The target is the small subunit of molybdopterin converting factor from Actinomycetes: MQFHFSGLLLRFTGYERSVTVEADSLAEAMRSVRVRFPQLGPVLWDDEGRLRQVHRLIVNGEVVAADTDRPLRDGDEVEFLTAVAGG

The starting design is a 90-residue minibinder: SLNRLKKKYKKIFLNNLKQAKALLKEAKGKSKKLTDFAEMFVADIKEGLAFVEAVDESYSFKDTAFWLKLAKDVLTNQIKEIKKQLKKLN

Backbone model:
Amino acid sequence: MQFHFSGLLLRFTGYERSVTVEADSLAEAMRSVRVRFPQLGPVLWDDEGRLRQVHRLIVNGEVVAADTDRPLRDGDEVEFLTAVAGG
Amino acid sequence: SLNRLKKKYKKIFLNNLKQAKALLKEAKGKSKKLTDFAEMFVADIKEGLAFVEAVDESYSFKDTAFWLKLAKDVLTNQIKEIKKQLKKLN
Repeated sequence: MQFHFSGLLLRFTGYERSVTVEADSLAEAMRSVRVRFPQLGPVLWDDEGRLRQVHRLIVNGEVVAADTDRPLRDGDEVEFLTAVAGG
Repeated sequence: SLNRLKKKYKKIFLNNLKQAKALLKEAKGKSKKLTDFAEMFVADIKEGLAFVEAVDESYSFKDTAFWLKLAKDVLTNQIKEIKKQLKKLN
């Protein structure tokens, strides 16, 4: 599956707009991203491990609950989206 | 309060934008690499301003304050770096 990053988050991924991750679940995929980009962890998650509420988690174009795990398949796409104008 | 936080960071990012546009103008004609970087930086500051305008009471105040401070620190360091690189060209 692939993670997509945009905006200021790119400062913490070395300007990689997308990365391929091998994971069978959303939780596993998010753990892999934290390991790969250690500086991204505090940016995206608070001290209690919750996704900071200024971000949205998008799976295949659909906003999903960040605290609920789900299975993932090859070809699935996950994106972190920070608050935008009009929001 | 959220309104005070938004006013504070809007002022900071508008100042950053003014500085970034001046640096972009200076970089043009001197270095394509620095010009491209400064253009991306101007876009980053505009995103920060859009975030300030978009955030409201439906967002966590703690997370909003954290993100705004992080964005300010990142953008301030970028201004310093561009100034440093332009100084090396003179």

The site on the target has a hydrophobic patch formed by Leu8, Leu9, Phe12, Pro42 and Val43 in helices and Val54 in a loop, with His55 and Thr82 contributed by strands. Arg11, Tyr15, Asp46, Arg52 and Gln53 offer charged or polar groups, and loop residues Gly7 and Ala83 to Gly86 complete the surface.

All structures and effects on binding described here are computed, not measured. Each design makes its swaps in the best binder so far, called the reference. The first reference is the starting design, which cannot be placed on the target with confidence.

## Design 1: Trp67→Tyr

Trp67 sits in binder helix 3, with no contacts that can yet be assigned. With tyrosine there, computed binding is about the same, and the reference stands. Tyr67 is modelled against target Leu8, Val43, Val54, His55 and Thr82, so an aromatic ring can apparently occupy this patch, although these contacts bring no advantage.

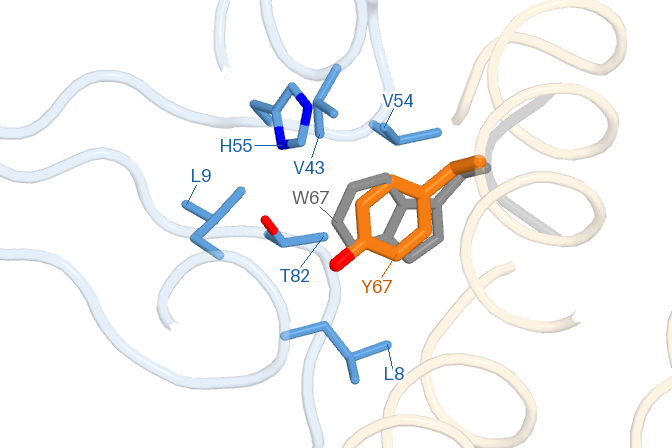
Trp67→Tyr near target Leu8, Val43, Val54 and His55, with the old side chain gray, the new one orange and target residues blue. Dashes in these pictures mark polar contacts in a single prediction; the text follows the consensus of the predictions, so the two can differ.

## Design 2: Tyr59→Glu and Ala71→Met

These swaps change a binder loop and helix 3, where neither old residue has known partners. The pair underperforms in silico and is dropped. The binder still lacks a reliable placement, so contacts cannot explain the loss, and neither swap can be singled out.

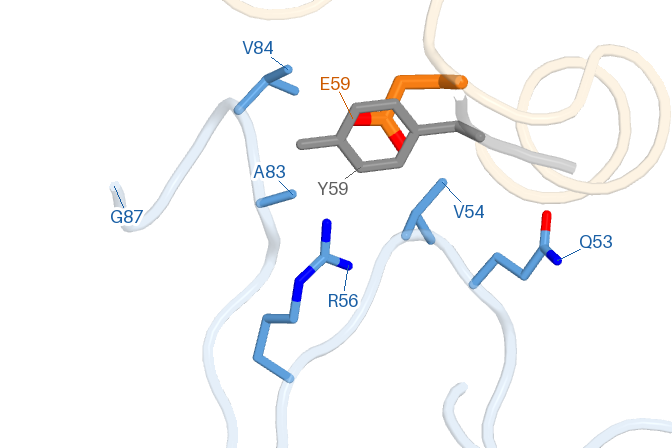
Tyr59→Glu near target Gln53, Val54, Arg56 and Ala83.

## Design 3: Trp67→Asn

A small amide replaces the large ring in helix 3, whose contacts remain undefined. The swap is computed to be unfavorable, and tryptophan stays. No dependable binding mode emerges, leaving the loss of hydrophobic surface as only a plausible cause.

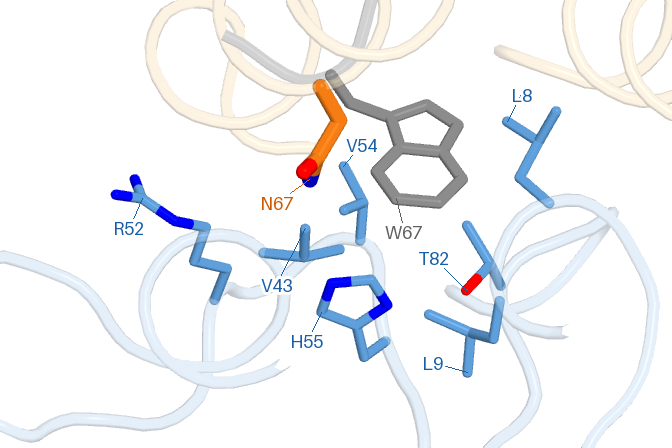
Trp67→Asn among target Leu8, Val43, Val54 and His55.

## Design 4: Tyr59→Ile

The binder's loop tyrosine, which has no assignable contacts, becomes a branched aliphatic residue. Computed binding goes up, and this design becomes the reference. The binder now has a defined position, with Ile59 resting on target Gln53 and Val54. A compact hydrophobic side chain probably fits this target loop better than a long ring or a charge.

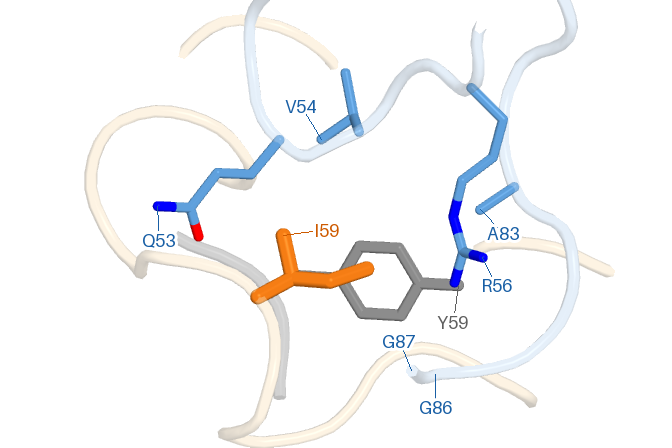
Tyr59→Ile beside target Gln53, Val54 and Arg56.

## Design 5: Leu75→Phe

Leu75 in binder helix 3 lies against target Leu8. Enlarging it to phenylalanine is predicted to destabilize the complex, so leucine remains. Phe75 still meets Leu8, and binder Phe66 gains target Val43, but binder Asp44 and Val74 lose target Leu8 and Phe12, respectively. The larger ring may disturb the packing around it.

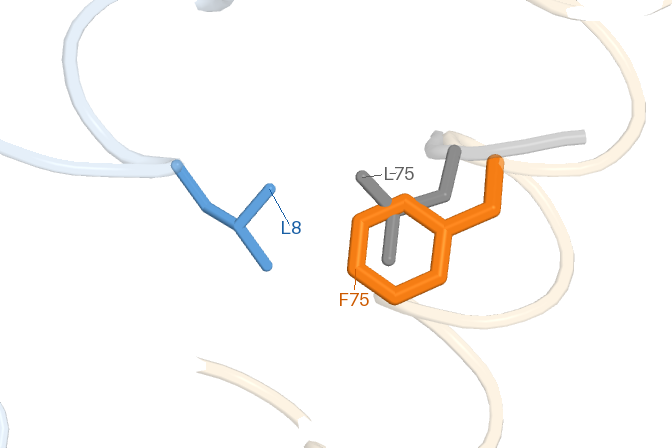
Leu75→Phe beside target Leu8.

## Design 6: Asp63→Ser

Asp63 in helix 3 contacts target Arg52 and Gln53, forming a salt bridge with the first and a hydrogen bond to the backbone of the second. With serine, computed binding goes down sharply, and the swap is discarded. The binder loses its reliable placement, probably because a short, neutral side chain cannot supply both polar links.

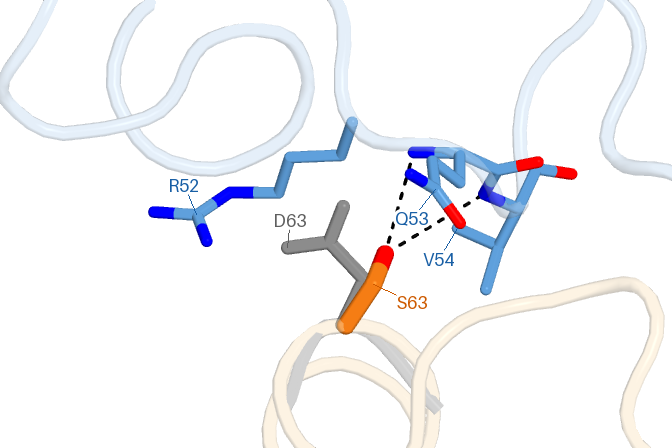
Asp63→Ser near target Arg52, Gln53 and Val54.

## Design 7: Met40→Gln

Met40 in binder helix 2 leans on target Arg11 and Tyr15. The glutamine design underperforms in silico and is set aside. Gln40 only grazes Arg11 and no longer meets Tyr15. Since the two side chains are similar in length, methionine's nonpolar character is the likelier reason it suits this surface.

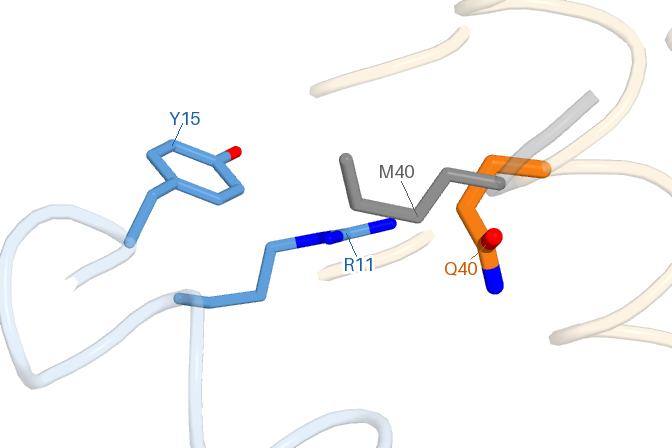
Met40→Gln beside target Arg11 and Tyr15.

## Design 8: Ser60→Tyr

Ser60, in the binder loop, uses its backbone to hydrogen-bond to target Gln53. Tyrosine here is computed to be highly unfavorable, and serine is kept. The complex can no longer be modelled with confidence. Tyrosine could in principle make the same backbone bond, which suggests that its bulk crowds or reshapes the loop.

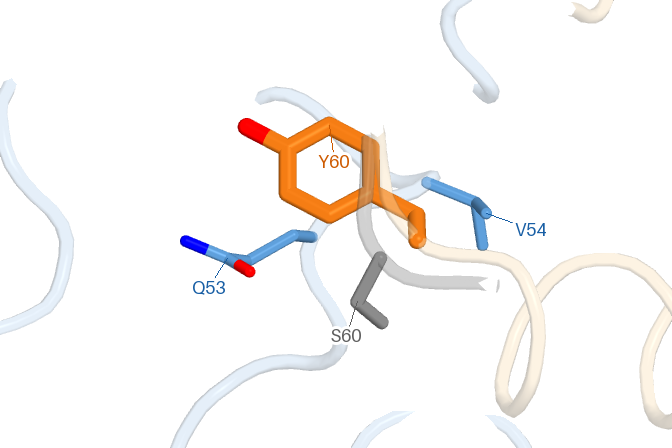
Ser60→Tyr near target Gln53 and Val54.

## Design 9: Phe51→Ile

From helix 2, Phe51 covers target Val54, Thr82 and Ala83. Isoleucine is predicted to destabilize the complex severely and is not adopted. The binder's position becomes uncertain. Hydrophobicity alone seems insufficient here, perhaps because isoleucine lacks the reach and flat face of the ring.

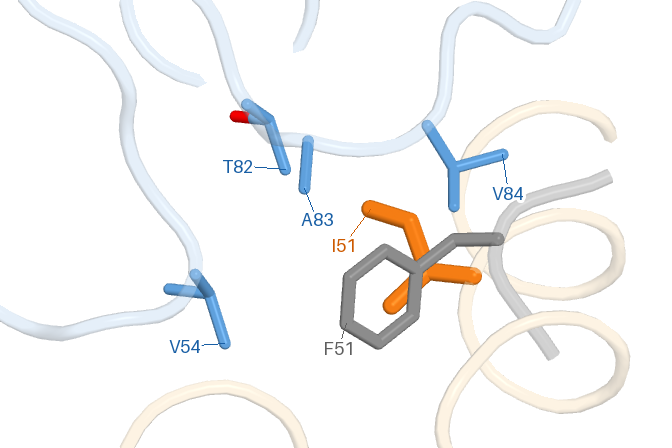
Phe51→Ile near target Val54, Thr82, Ala83 and Val84.

## Design 10: Asp44→Gly

Asp44 in helix 2 touches target Gly7 and Leu8 and forms a salt bridge with target Arg11. Computed binding goes down steeply with glycine, leaving the reference unchanged. No trustworthy binding mode remains. Removing the side chain probably costs both packing and charge pairing, and glycine may also loosen the helix.

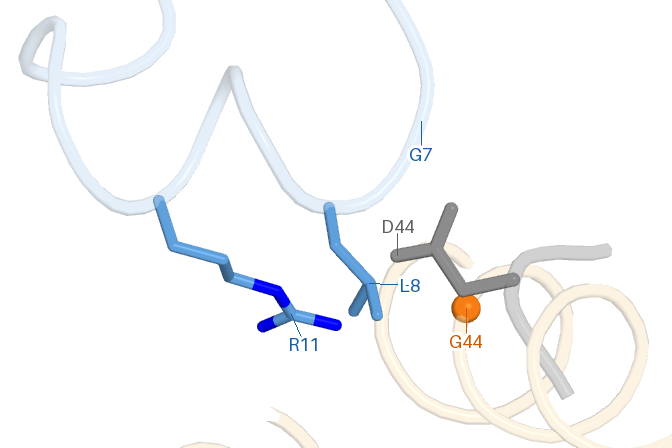
Asp44→Gly near target Gly7, Leu8 and Arg11.

## Design 11: Trp67→Phe

In the current reference, binder Trp67 nestles among target Leu8, Leu9, Val43, Val54, His55 and Thr82. Phenylalanine underperforms by a wide margin in silico and is rejected. The binder cannot be positioned reliably. The smaller ring may fill the patch poorly, and it lacks the polar group that tryptophan and tyrosine carry, although the tyrosine result comes from a different reference.

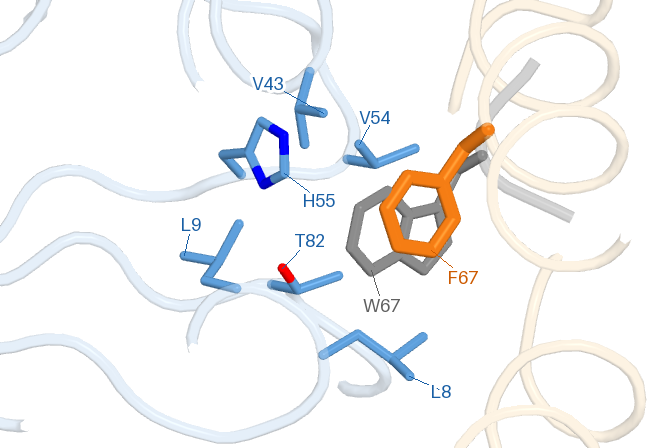
Trp67→Phe among target Leu8, Leu9, Val43, Val54, His55 and Thr82.

## Design 12: Gly48→Gln

Gly48 in helix 2 has no consistent contact with the target. Glutamine is predicted to stabilize the complex and joins Ile59 in the new reference. Gln48 reaches target Leu8, while binder Phe66 gains target Val43 and binder Trp67 trades target Leu9 for Ala83. Binder Phe51 and Ala54 lose target Val54 and Val84, respectively. The benefit may come from covering Leu8, from a steadier helix, or both.

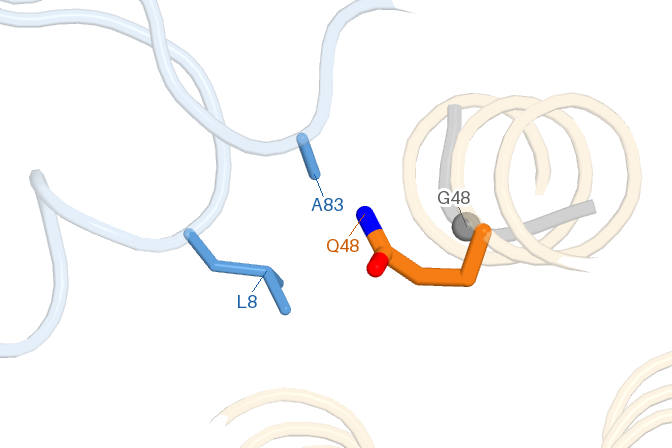
Gly48→Gln near target Leu8 and Ala83.

## Design 13: Leu70→Ala

Leu70 in helix 3 sits against target Phe12 and Val43. Trimming it to alanine is computed to be strongly unfavorable, so leucine stays. Ala70 makes only glancing contact with both partners, and among other shifts, binder Gln78 loses its hydrogen bond to target Arg11. The short side chain likely leaves a gap over the hydrophobic patch.

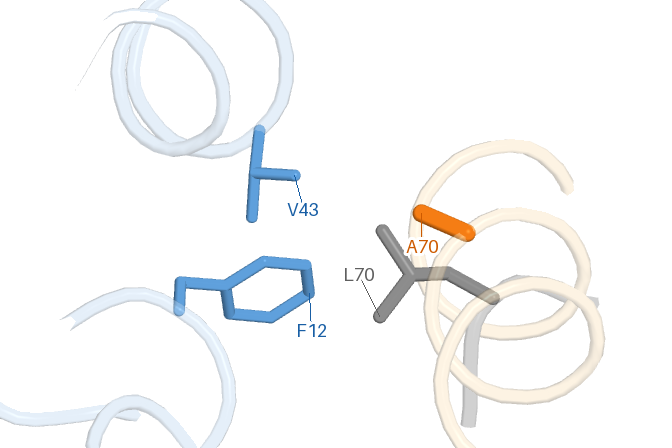
Leu70→Ala beside target Phe12 and Val43.

## Design 14: Phe66→Tyr and Trp67→Leu

In binder helix 3, Phe66 contacts target Val43 and Arg52, while its neighbor Trp67 contacts target Leu8, Val54, His55, Thr82 and Ala83. With both swapped, computed binding goes far down, and neither change is kept. Tyr66 meets target Pro42 and Arg52, and Leu67 retains only Val54. Lost tryptophan packing is a plausible cause, but the two effects cannot be separated.

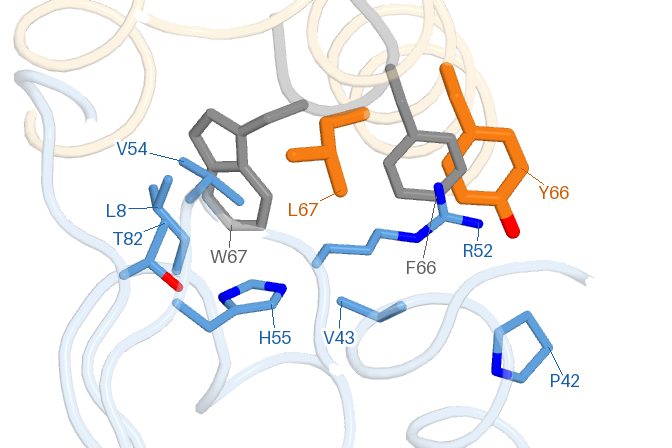
Phe66→Tyr and Trp67→Leu near target Leu8, Pro42, Val43, Arg52 and Val54.

## Design 15: Gln78→Met

Gln78 in helix 3 hydrogen-bonds to target Arg11. Methionine performs about equally in silico, and the reference holds. Met78 just brushes target Tyr15, and Arg11 loses both that hydrogen bond and its salt bridge with binder Asp44. The contacts do not explain why these losses cost so little.

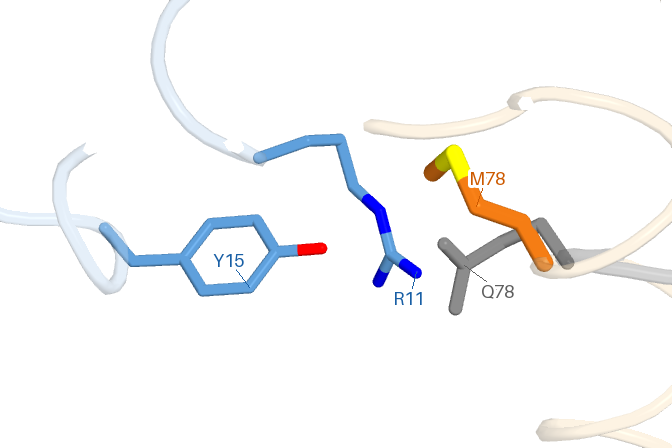
Gln78→Met near target Arg11 and Tyr15.

## Design 16: Ser58→Gly and Asp63→Leu

Binder loop residue Ser58 lightly touches target Gln53. Binder Asp63 holds target Arg52 and the Gln53 backbone, while lying near the like charge of target Asp46. Together the swaps are predicted to destabilize the complex, and both are dropped. Gly58 has no lasting contact, Leu63 rests on target Arg52 and Val54, and the binder shifts, taking its Ile59 off Gln53. Lost polar links may outweigh any relief of repulsion, though a more flexible loop could also contribute.

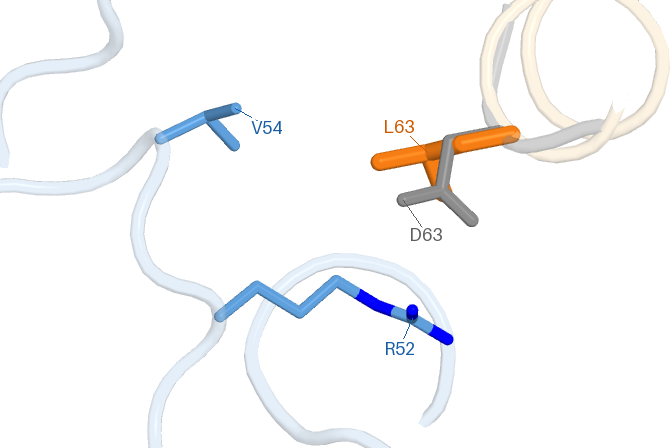
Asp63→Leu near target Arg52 and Val54, with the old binder laid onto the new pose.

## Design 17: Phe41→Leu and Gln78→Glu

Phe41 in binder helix 2 skims target Arg11, to which Gln78 in helix 3 hydrogen-bonds. This design outperforms the reference in silico and replaces it. Leu41 remains marginal, whereas Glu78 lies against Arg11 and forms a salt bridge with it. Binder Met40 also gains contact with Arg11, while binder Phe37 and Val74 lose target Tyr15 and Phe12, respectively. The new charge pair is a reasonable explanation, but neither swap is tested alone.

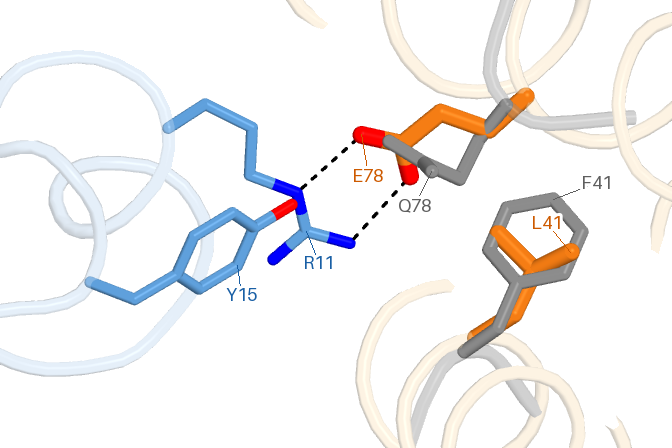
Phe41→Leu and Gln78→Glu near target Arg11 and Tyr15.

## Design 18: Ala50→Ile

Ala50 in helix 2 makes faint contact with target Ala85. Isoleucine leaves computed binding essentially level and is not carried forward. Ile50 finds no steady partner. Binder Phe51, Ala54 and Val55 gain target Val84, while binder Asp63 and Trp67 lose packing against target Gln53 and Ala83, respectively, so the changes may cancel.

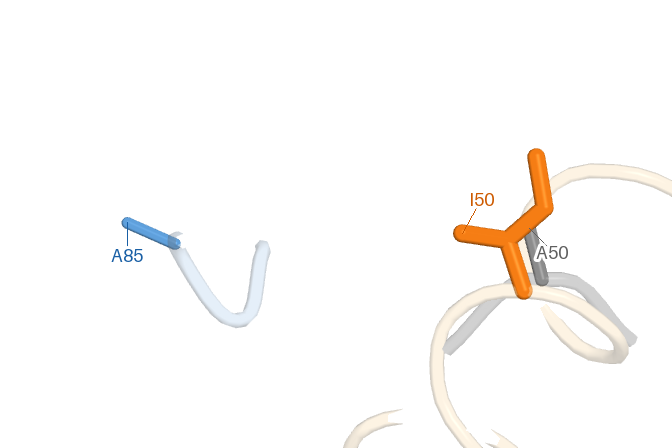
Ala50→Ile near target Ala85.

## Design 19: Trp67→Asp

Binder Trp67 now spans target Leu8, Leu9, Val54, His55, Thr82 and Ala83. Aspartate is computed to be unfavorable, and tryptophan is retained. Asp67 keeps only Val54, and contacts along binder helix 2 rearrange. A small charged group probably suits this largely nonpolar patch poorly, though the contacts do not explain why the penalty is milder than for phenylalanine in an earlier reference.

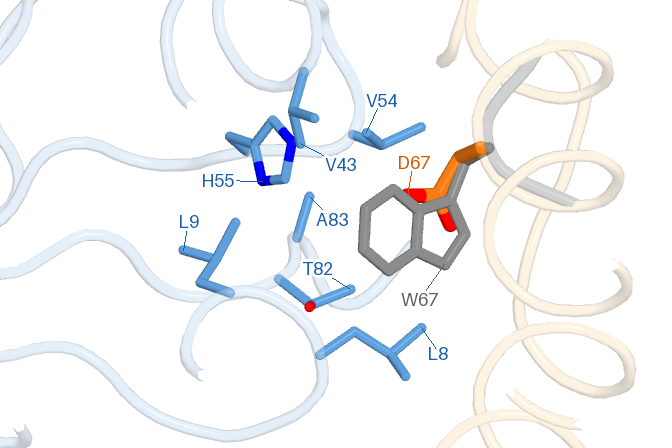
Trp67→Asp among target Leu8, Leu9, Val54, His55, Thr82 and Ala83.

## The resulting binder and what the target wants

The best overall is design 17: SLNRLKKKYKKIFLNNLKQAKALLKEAKGKSKKLTDFAEMLVADIKEQLAFVEAVDESISFKDTAFWLKLAKDVLTNEIKEIKKQLKKLN

It carries Phe41→Leu, Gly48→Gln, Tyr59→Ile and Gln78→Glu. It far outperforms the starting design in silico, and its interface is predicted with confidence.

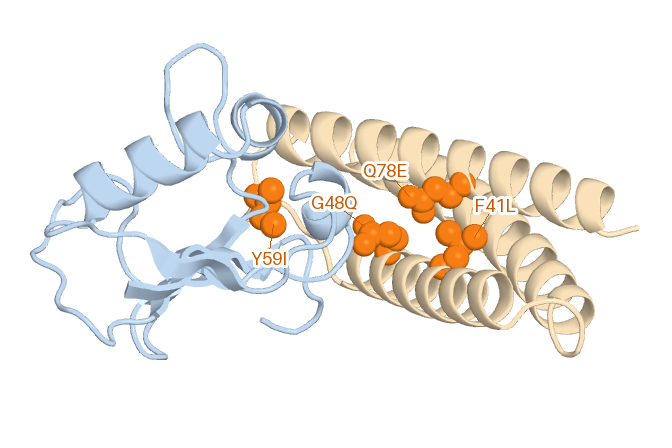
The whole final complex, with the target pale blue, the binder pale orange and the side chains that differ from the start as orange spheres.

The predictions favor a binder that covers the target's hydrophobic patch with closely fitted side chains. At the center, binder Trp67 reaches from target Leu8 and Leu9 to Val54, His55 and Thr82. Around it, the preferred binder residues are leucine at 70 for target Phe12 and Val43, phenylalanine at 51 for target Ala83, and isoleucine at 59 for target Gln53 and Val54. Binder Gln48 and Leu75 both cover target Leu8, and binder Phe66 lies over target Val43 and Arg52.

Two polar regions complete the modelled interface. Target Arg11 is met by acidic binder residues, Asp44 and Glu78, the latter supported only in combination with Leu41, while binder Met40 supplies nonpolar contact with target Arg11 and Tyr15. At target Arg52 and Gln53, the predictions favor binder Asp63 and a small Ser60, both hydrogen-bonded to Gln53.

The predictions argue against shrinking binder positions 51 or 70, replacing Trp67 with phenylalanine or a small polar residue, adding aromatic bulk at 60 or 75, making 40 polar, or removing the carboxylates at 44 and 63. Extra hydrophobic surface alone, as at binder position 50, brings no computed benefit.